User: What is the target, and where is the site?

Model: It is the UPF0102 protein HMPREF0299_6712 from Corynebacterium. The site is an exposed strand, flanked by a helix and a loop bearing hydrophobic side chains.

User: Here is the target: MNQPLQQTPEPSATPPKPRPRRQPRSTNRAYRSHLAHRVGELGEATAAQFYRDEGYRILARNVRYPVGELDVIARAPDPNSTIVFIEVKTRTTLDFGIAEAVTPRKLHRMHRAAYRWLTERHVPWSEVRFDVVAIYLDPTGLASVQRYIGVDDGAR

And the starting minibinder: MSLDKKVIVRFKGPNSNQEFVIQARLSDLLKGGGGRFLEKVKAYEKEAKEKGFRDTIFENITLEQLEELEEAAKKARK

Folding the sequences together gives this model.
Amino acid sequence: MNQPLQQTPEPSATPPKPRPRRQPRSTNRAYRSHLAHRVGELGEATAAQFYRDEGYRILARNVRYPVGELDVIARAPDPNSTIVFIEVKTRTTLDFGIAEAVTPRKLHRMHRAAYRWLTERHVPWSEVRFDVVAIYLDPTGLASVQRYIGVDDGAR
Amino acid sequence: MSLDKKVIVRFKGPNSNQEFVIQARLSDLLKGGGGRFLEKVKAYEKEAKEKGFRDTIFENITLEQLEELEEAAKKARK
């Protein structure tokens, strides 16, 4: 599956600050914002390791363009050399609404960023796939992964 | 190496593209985390059924080990 190759990637990205997923409550807001940042970093690392454990090779993480962002990029262990672009959501509560959390607009931005990355890197590929994973990190160290494989066009 | 093994509980969705996975290192479960792990599995099964996830599959764990975790959960649960 090919996507349009239209844009020259921007080579110099400033490090982006993490975006917390939750609005802090009125008390200790600065602490909660810092904690949310740490939780997001752990969630992304957990997602990457989950894919490594399944035989994927991680190619890149935290790729940012004006057109969109890519959290994790991996090569599938299949014979088609599929490149998988993975959106990672980190959560502090159980929520089975992962497909509802990915809007068609977000998916479109992921497609544009993926196209930019593929053209910038000259990575050989024959297929692309877009996955969404939600990571729940239990304070006791347990991890939960909710994965929607192949979220392909915003139709859900 | 075997103690770094991930015990996996996989819930299969109504579509072949959807799954929910709970995982923990076997070593962590054997050191006392097993009860909380099974409580989480039970909680997730309840919500997953509402969303159409039907099958629950335990991977990388023997029946004997699962029974040990269930006994630990009885002592820690409720």

How do they meet?

Model: Every structure and binding change here is a computational prediction, not an observation. The binder's second strand pairs backbone to backbone with target A143, V145, R147 and I149. Its first strand forms salt bridges to target D53 and E54, and its second helix covers target L94, F96 and L142.

User: Step one changes the binder's second strand: Q to L at position 18, F to T at 20, and I to V at 22. What happens?

Model: Predicted binding is improved, making this the incumbent, the design that subsequent mutations build on. L18 keeps glutamine's contact with target Y148 and adds Q146. T20 gives up target V145 but reaches L94 and hydrogen-bonds to Q146, while V22 meets target L142. The mutations share the credit.

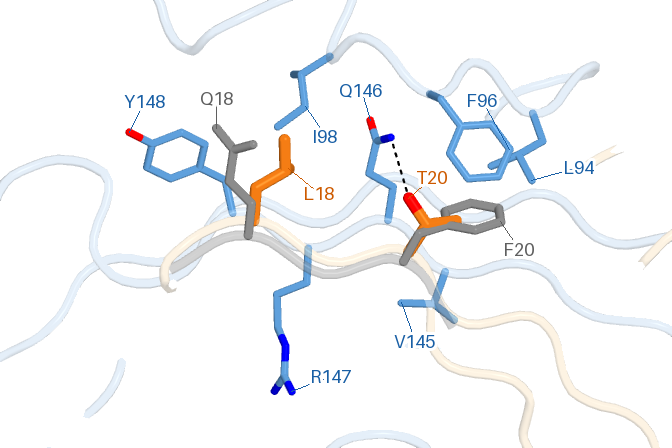
F to T at 20 and Q to L at 18, old side chains gray and new orange, with target F96, Q146 and Y148 in blue. Here and below, any dashes link polar atoms that lie close in one sampled model; the discussion ignores those that don't recur across predictions.

User: E to W at position 19, with K to Q at 51?

Model: Predicted binding is greatly reduced, and the binder cannot be placed reliably. Strand residue E19 had a salt bridge to target R147, and helix residue K51 to target D95. Neutral replacements can form neither, a plausible cause.

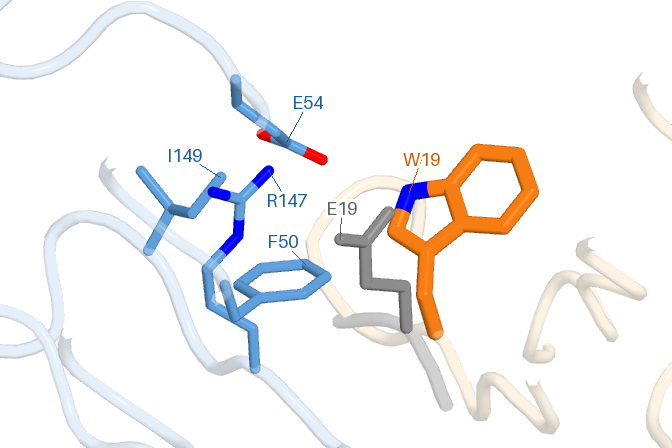
E to W at 19, near target E54 and R147.

User: V to R at position 21, with E to V at 47?

Model: This is predicted to bind worse, with an uncertain placement. V21 rested against target F50, and helix residue E47 against target F96. A long, charged arginine may suit the aromatic neighbor poorly.

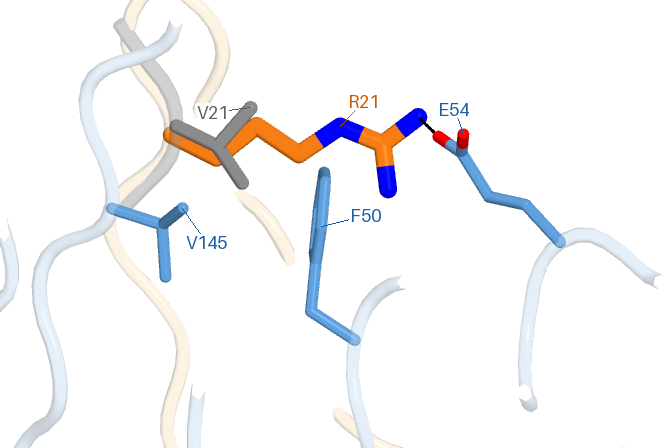
V to R at 21, near target F50, E54 and V145.

User: Q to I at position 23, Y to F at 44, and K to R at 51?

Model: Predicted binding is essentially unchanged, so the incumbent stays. On the strand, I23 trades side-chain contact with target A143 for F50. On the helix, F44 adds target S144, while R51 lacks lysine's bridge to target D95. Gains and losses may cancel.

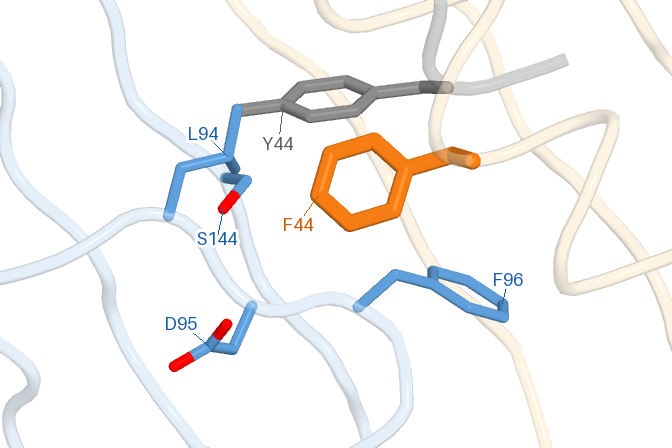
Y to F at 44, near target L94, F96 and S144.

User: R to E at position 10, F to T at 11, and R to P at 36?

Model: It is predicted to bind far worse, with no dependable arrangement. On the first strand, R10 paired with target E54, which glutamate could repel, and F11 touched target F96. Proline may also disturb the second helix.

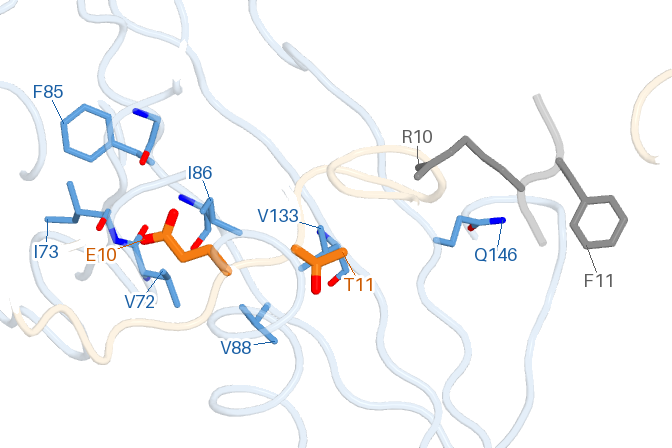
R to E at 10 and F to T at 11, laid onto the earlier pose, with target F85, V133 and Q146.

User: Y to F at position 44 and K to R at 51, by themselves?

Model: Predicted binding is greatly improved, and both are carried forward. Without the hydroxyl, F44 keeps target L94 and F96 and adds D95. R51 stays against target F96 without the salt bridge. These modest shifts hardly explain so large a gain, but comparison with step four suggests I23 was costly there.

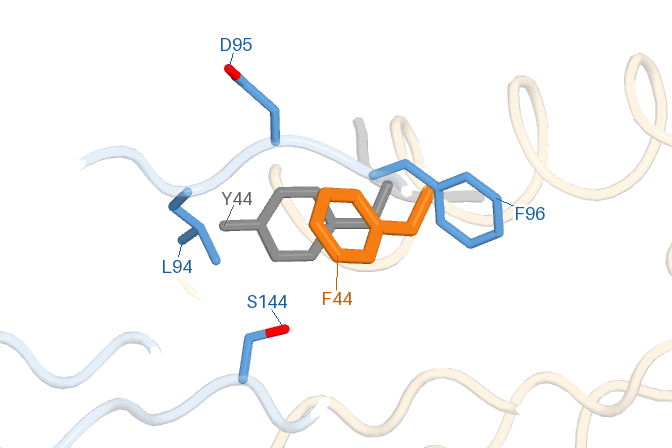
Y to F at 44, beside target L94, D95 and F96.

User: K to S at position 12, N to G at 15, and Q to I at 23?

Model: Predicted binding is sharply reduced. First-strand position 12 and loop position 15 make no lasting target contact before or after, and I23 again reaches target F50. Elsewhere, binder F11 loses target F96 and binder L18 loses target I98, so the damage may be indirect.

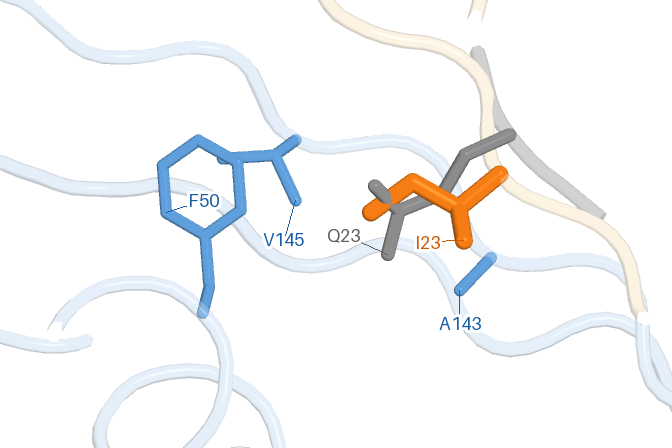
Q to I at 23, near target F50, A143 and V145.

User: T to L at position 20, Q to I at 23, and K to Q at 40?

Model: This is predicted to bind better and becomes the incumbent. L20 keeps target Q146 but loses F96 and a hydrogen bond to G97. Helix position 40 moves from target L94 to S144. I23 lays a hydrophobic side chain against target F50, but it did so in steps four and seven too, so its value seems to depend on the accompanying mutations.

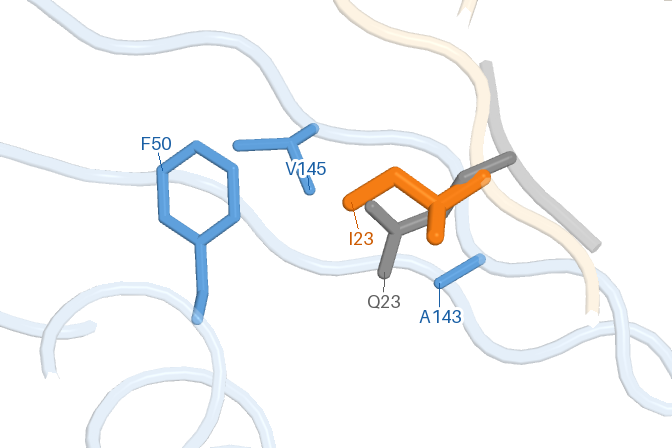
Q to I at 23, beside target F50 and A143.

User: A to I at position 43, with K to R at 78?

Model: Predicted binding stays about level, and neither is kept. Position 43 in the second helix and position 78 at the chain's end engage the target in neither version.

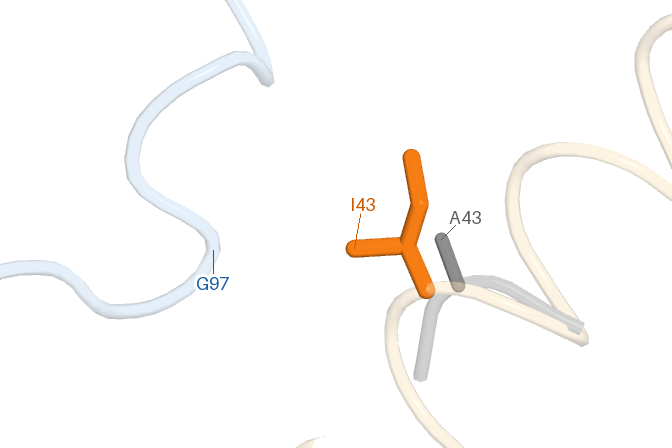
A to I at 43, with target G97.

User: R to V at position 10, E to Y at 19, and F to V at 37?

Model: The variant is predicted to bind far worse, and its placement is unreliable. Helix residue F37 only grazed target L142, so losing the salt bridges from binder R10 and E19 to target E54 and R147 seems the likelier cause.

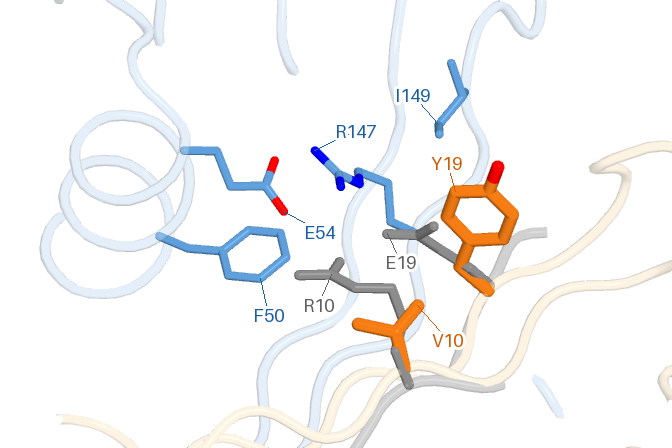
E to Y at 19 and R to V at 10, laid onto the earlier pose, near target E54 and R147.

User: R to K at position 10, with A to K at 24?

Model: Predicted binding is reduced. K10 preserves the bridge to target E54. On the second strand, where alanine brushed target L142, K24 hydrogen-bonds to target T140. These contacts do not explain the decline.

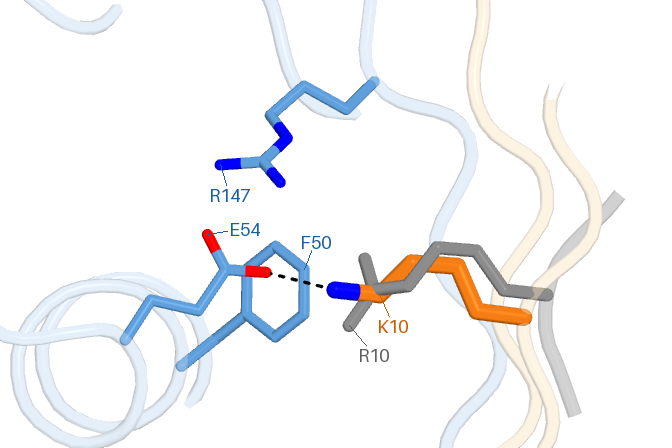
R to K at 10, near target F50, E54 and R147.

User: R to M at position 10, N to Y at 17, and F to V at 37?

Model: Predicted binding is greatly reduced, and no trustworthy complex emerges. Methionine cannot form the bridge to target E54, and tyrosine may fit poorly in the loop where binder N17 hydrogen-bonded to target I149.

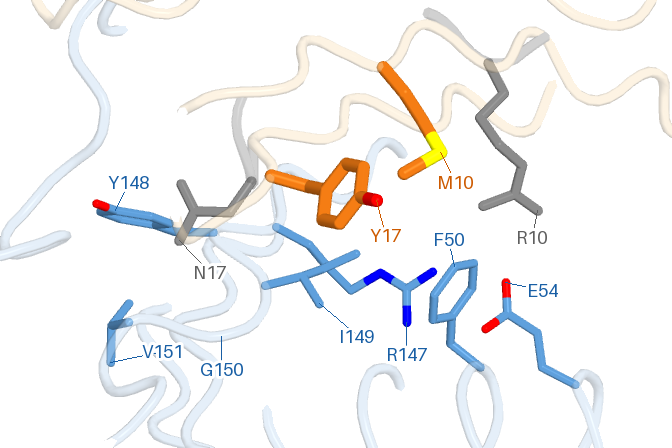
N to Y at 17 and R to M at 10, with target E54, Y148 and I149.

User: E to Y at position 19, V to L at 21, and Q to A at 40?

Model: This is predicted to bind far worse, with unresolved docking. Tyrosine removes the charge facing target R147, leucine may crowd target F50, and alanine shortens the side chain that met target S144. Any could contribute.

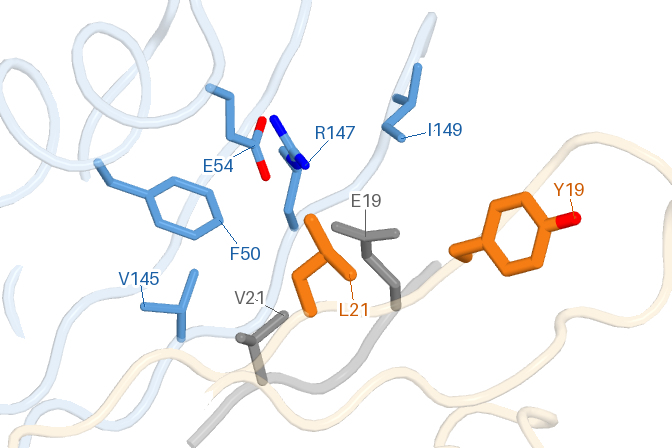
E to Y at 19 and V to L at 21, laid onto the earlier pose, near target F50 and R147.

User: G to A at position 33, with L to M at 38?

Model: Predicted binding is about unchanged, and the incumbent stands. Both sit in the second helix, at most on the interface's margin. A33 skims target T140, as glycine did, and also L142, while position 38 stays out of steady contact.

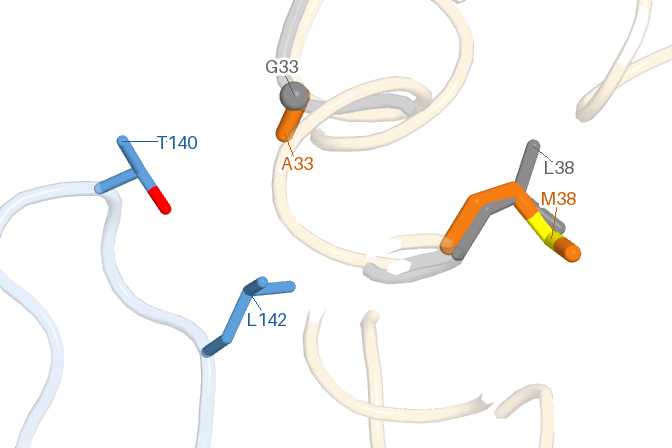
G to A at 33 and L to M at 38, with target T140 and L142.

User: N to G at position 17, I to Q at 23, and A to K at 76?

Model: Predicted binding is much reduced. G17 keeps the backbone pairing with target I149 but lacks asparagine's side-chain hydrogen bond to it. Q23 still touches target F50, and third-helix K76 makes no contact, which casts suspicion on the loop mutation.

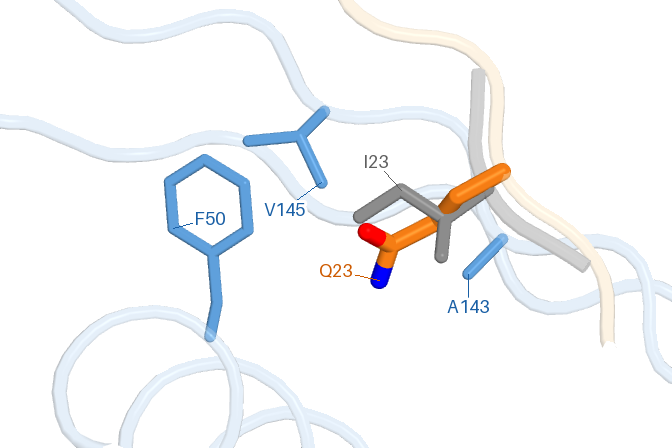
I to Q at 23, near target F50, A143 and V145.

User: R to H at position 10, with L to K at 18?

Model: It is predicted to bind worse, and the binder shifts. H10 loses the bridge to target E54, while K18 leaves target I98, Q146 and Y148 for G150. Binder E19 replaces N17 in pairing with target I149, suggesting the strand has slipped.

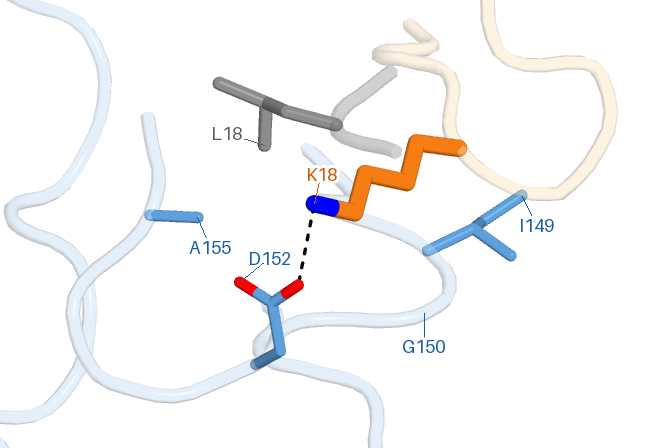
L to K at 18, with the old binder laid onto the new pose, near target I149, G150 and D152.

User: N to I at position 17, with Q to N at 40?

Model: Predicted binding is greatly reduced. N40 gains target L94 and a hydrogen bond to target S144, but I17, like glycine, offers no side-chain hydrogen bond to target I149. That shared loss may matter.

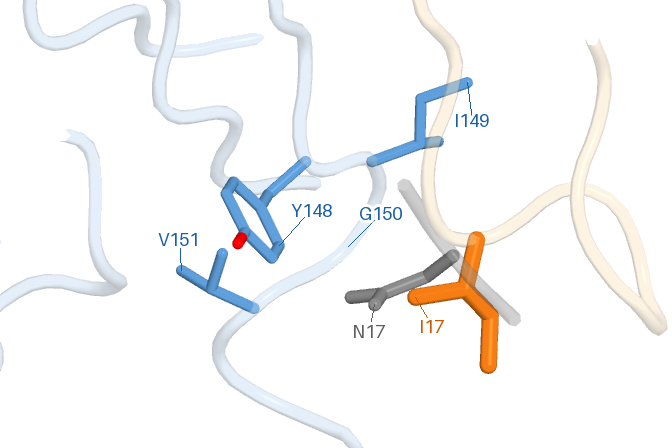
N to I at 17, near target Y148, I149 and G150.

User: L to Q at position 18, E to L at 19, and R to Y at 36?

Model: This is predicted to bind far worse, without a credible placement. Position 18 becomes polar where leucine met target I98 and Y148, and the other mutations remove the charges paired with target R147 and D138.

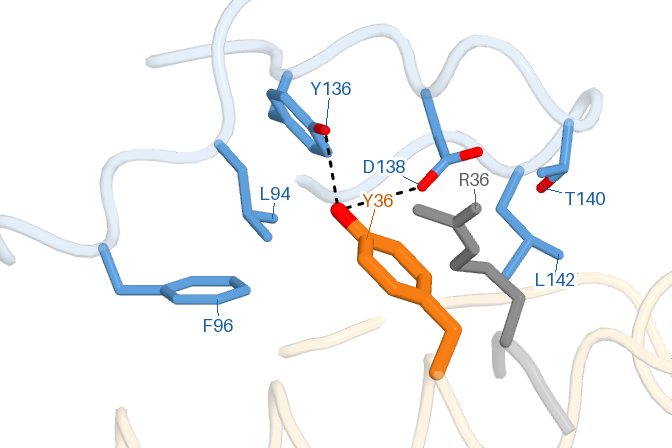
R to Y at 36, near target D138, T140 and L142.

User: L to D at position 18, with D to E at 28?

Model: Predicted binding is sharply reduced. D18 retains target Y148 but loses I98 and Q146, probably because a short, charged side chain suits this largely hydrophobic patch poorly. In the first helix, E28 makes fuller contact with target T140 than aspartate did.

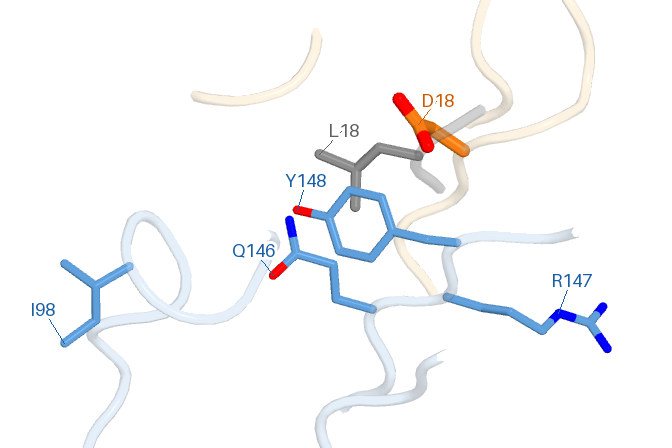
L to D at 18, near target I98, Q146 and Y148.

User: Which design is best overall?

Model: The incumbent from step eight, predicted to bind far better than the start, with a confidently modelled interface. It carries L18, L20, V22, I23, Q40, F44 and R51.

Its sequence is: MSLDKKVIVRFKGPNSNLELVVIARLSDLLKGGGGRFLEQVKAFEKEAKERGFRDTIFENITLEQLEELEEAAKKARK

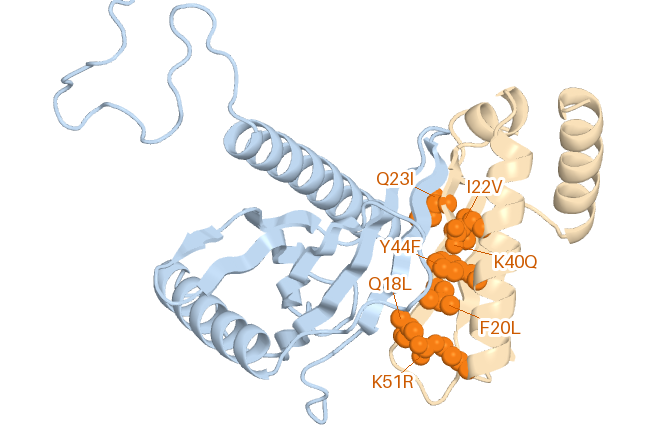
The final complex, target pale blue and binder pale orange, with side chains that differ from the start as orange spheres.

User: What does this target want from a binder?

Model: The predictions favor a strand paired along target A143 to I149. On the binder, they favor asparagine at 17 to hydrogen-bond with target I149, leucine at 18 against target I98 and Y148, and compact valine at 21 beside target F50. Binder K6, R10, E19 and R36 supply charges complementary to target D53, E54, R147 and D138. In the binder's second helix, F44 and R51 are favored as a pair, while the strand's I23 depends on context.

They disfavor removing the charges at binder positions 10 and 19, adding charge at 18 or 21, and replacing N17. Because mutations came in groups, these preferences remain inferences, and added contacts alone do not ensure better predicted binding.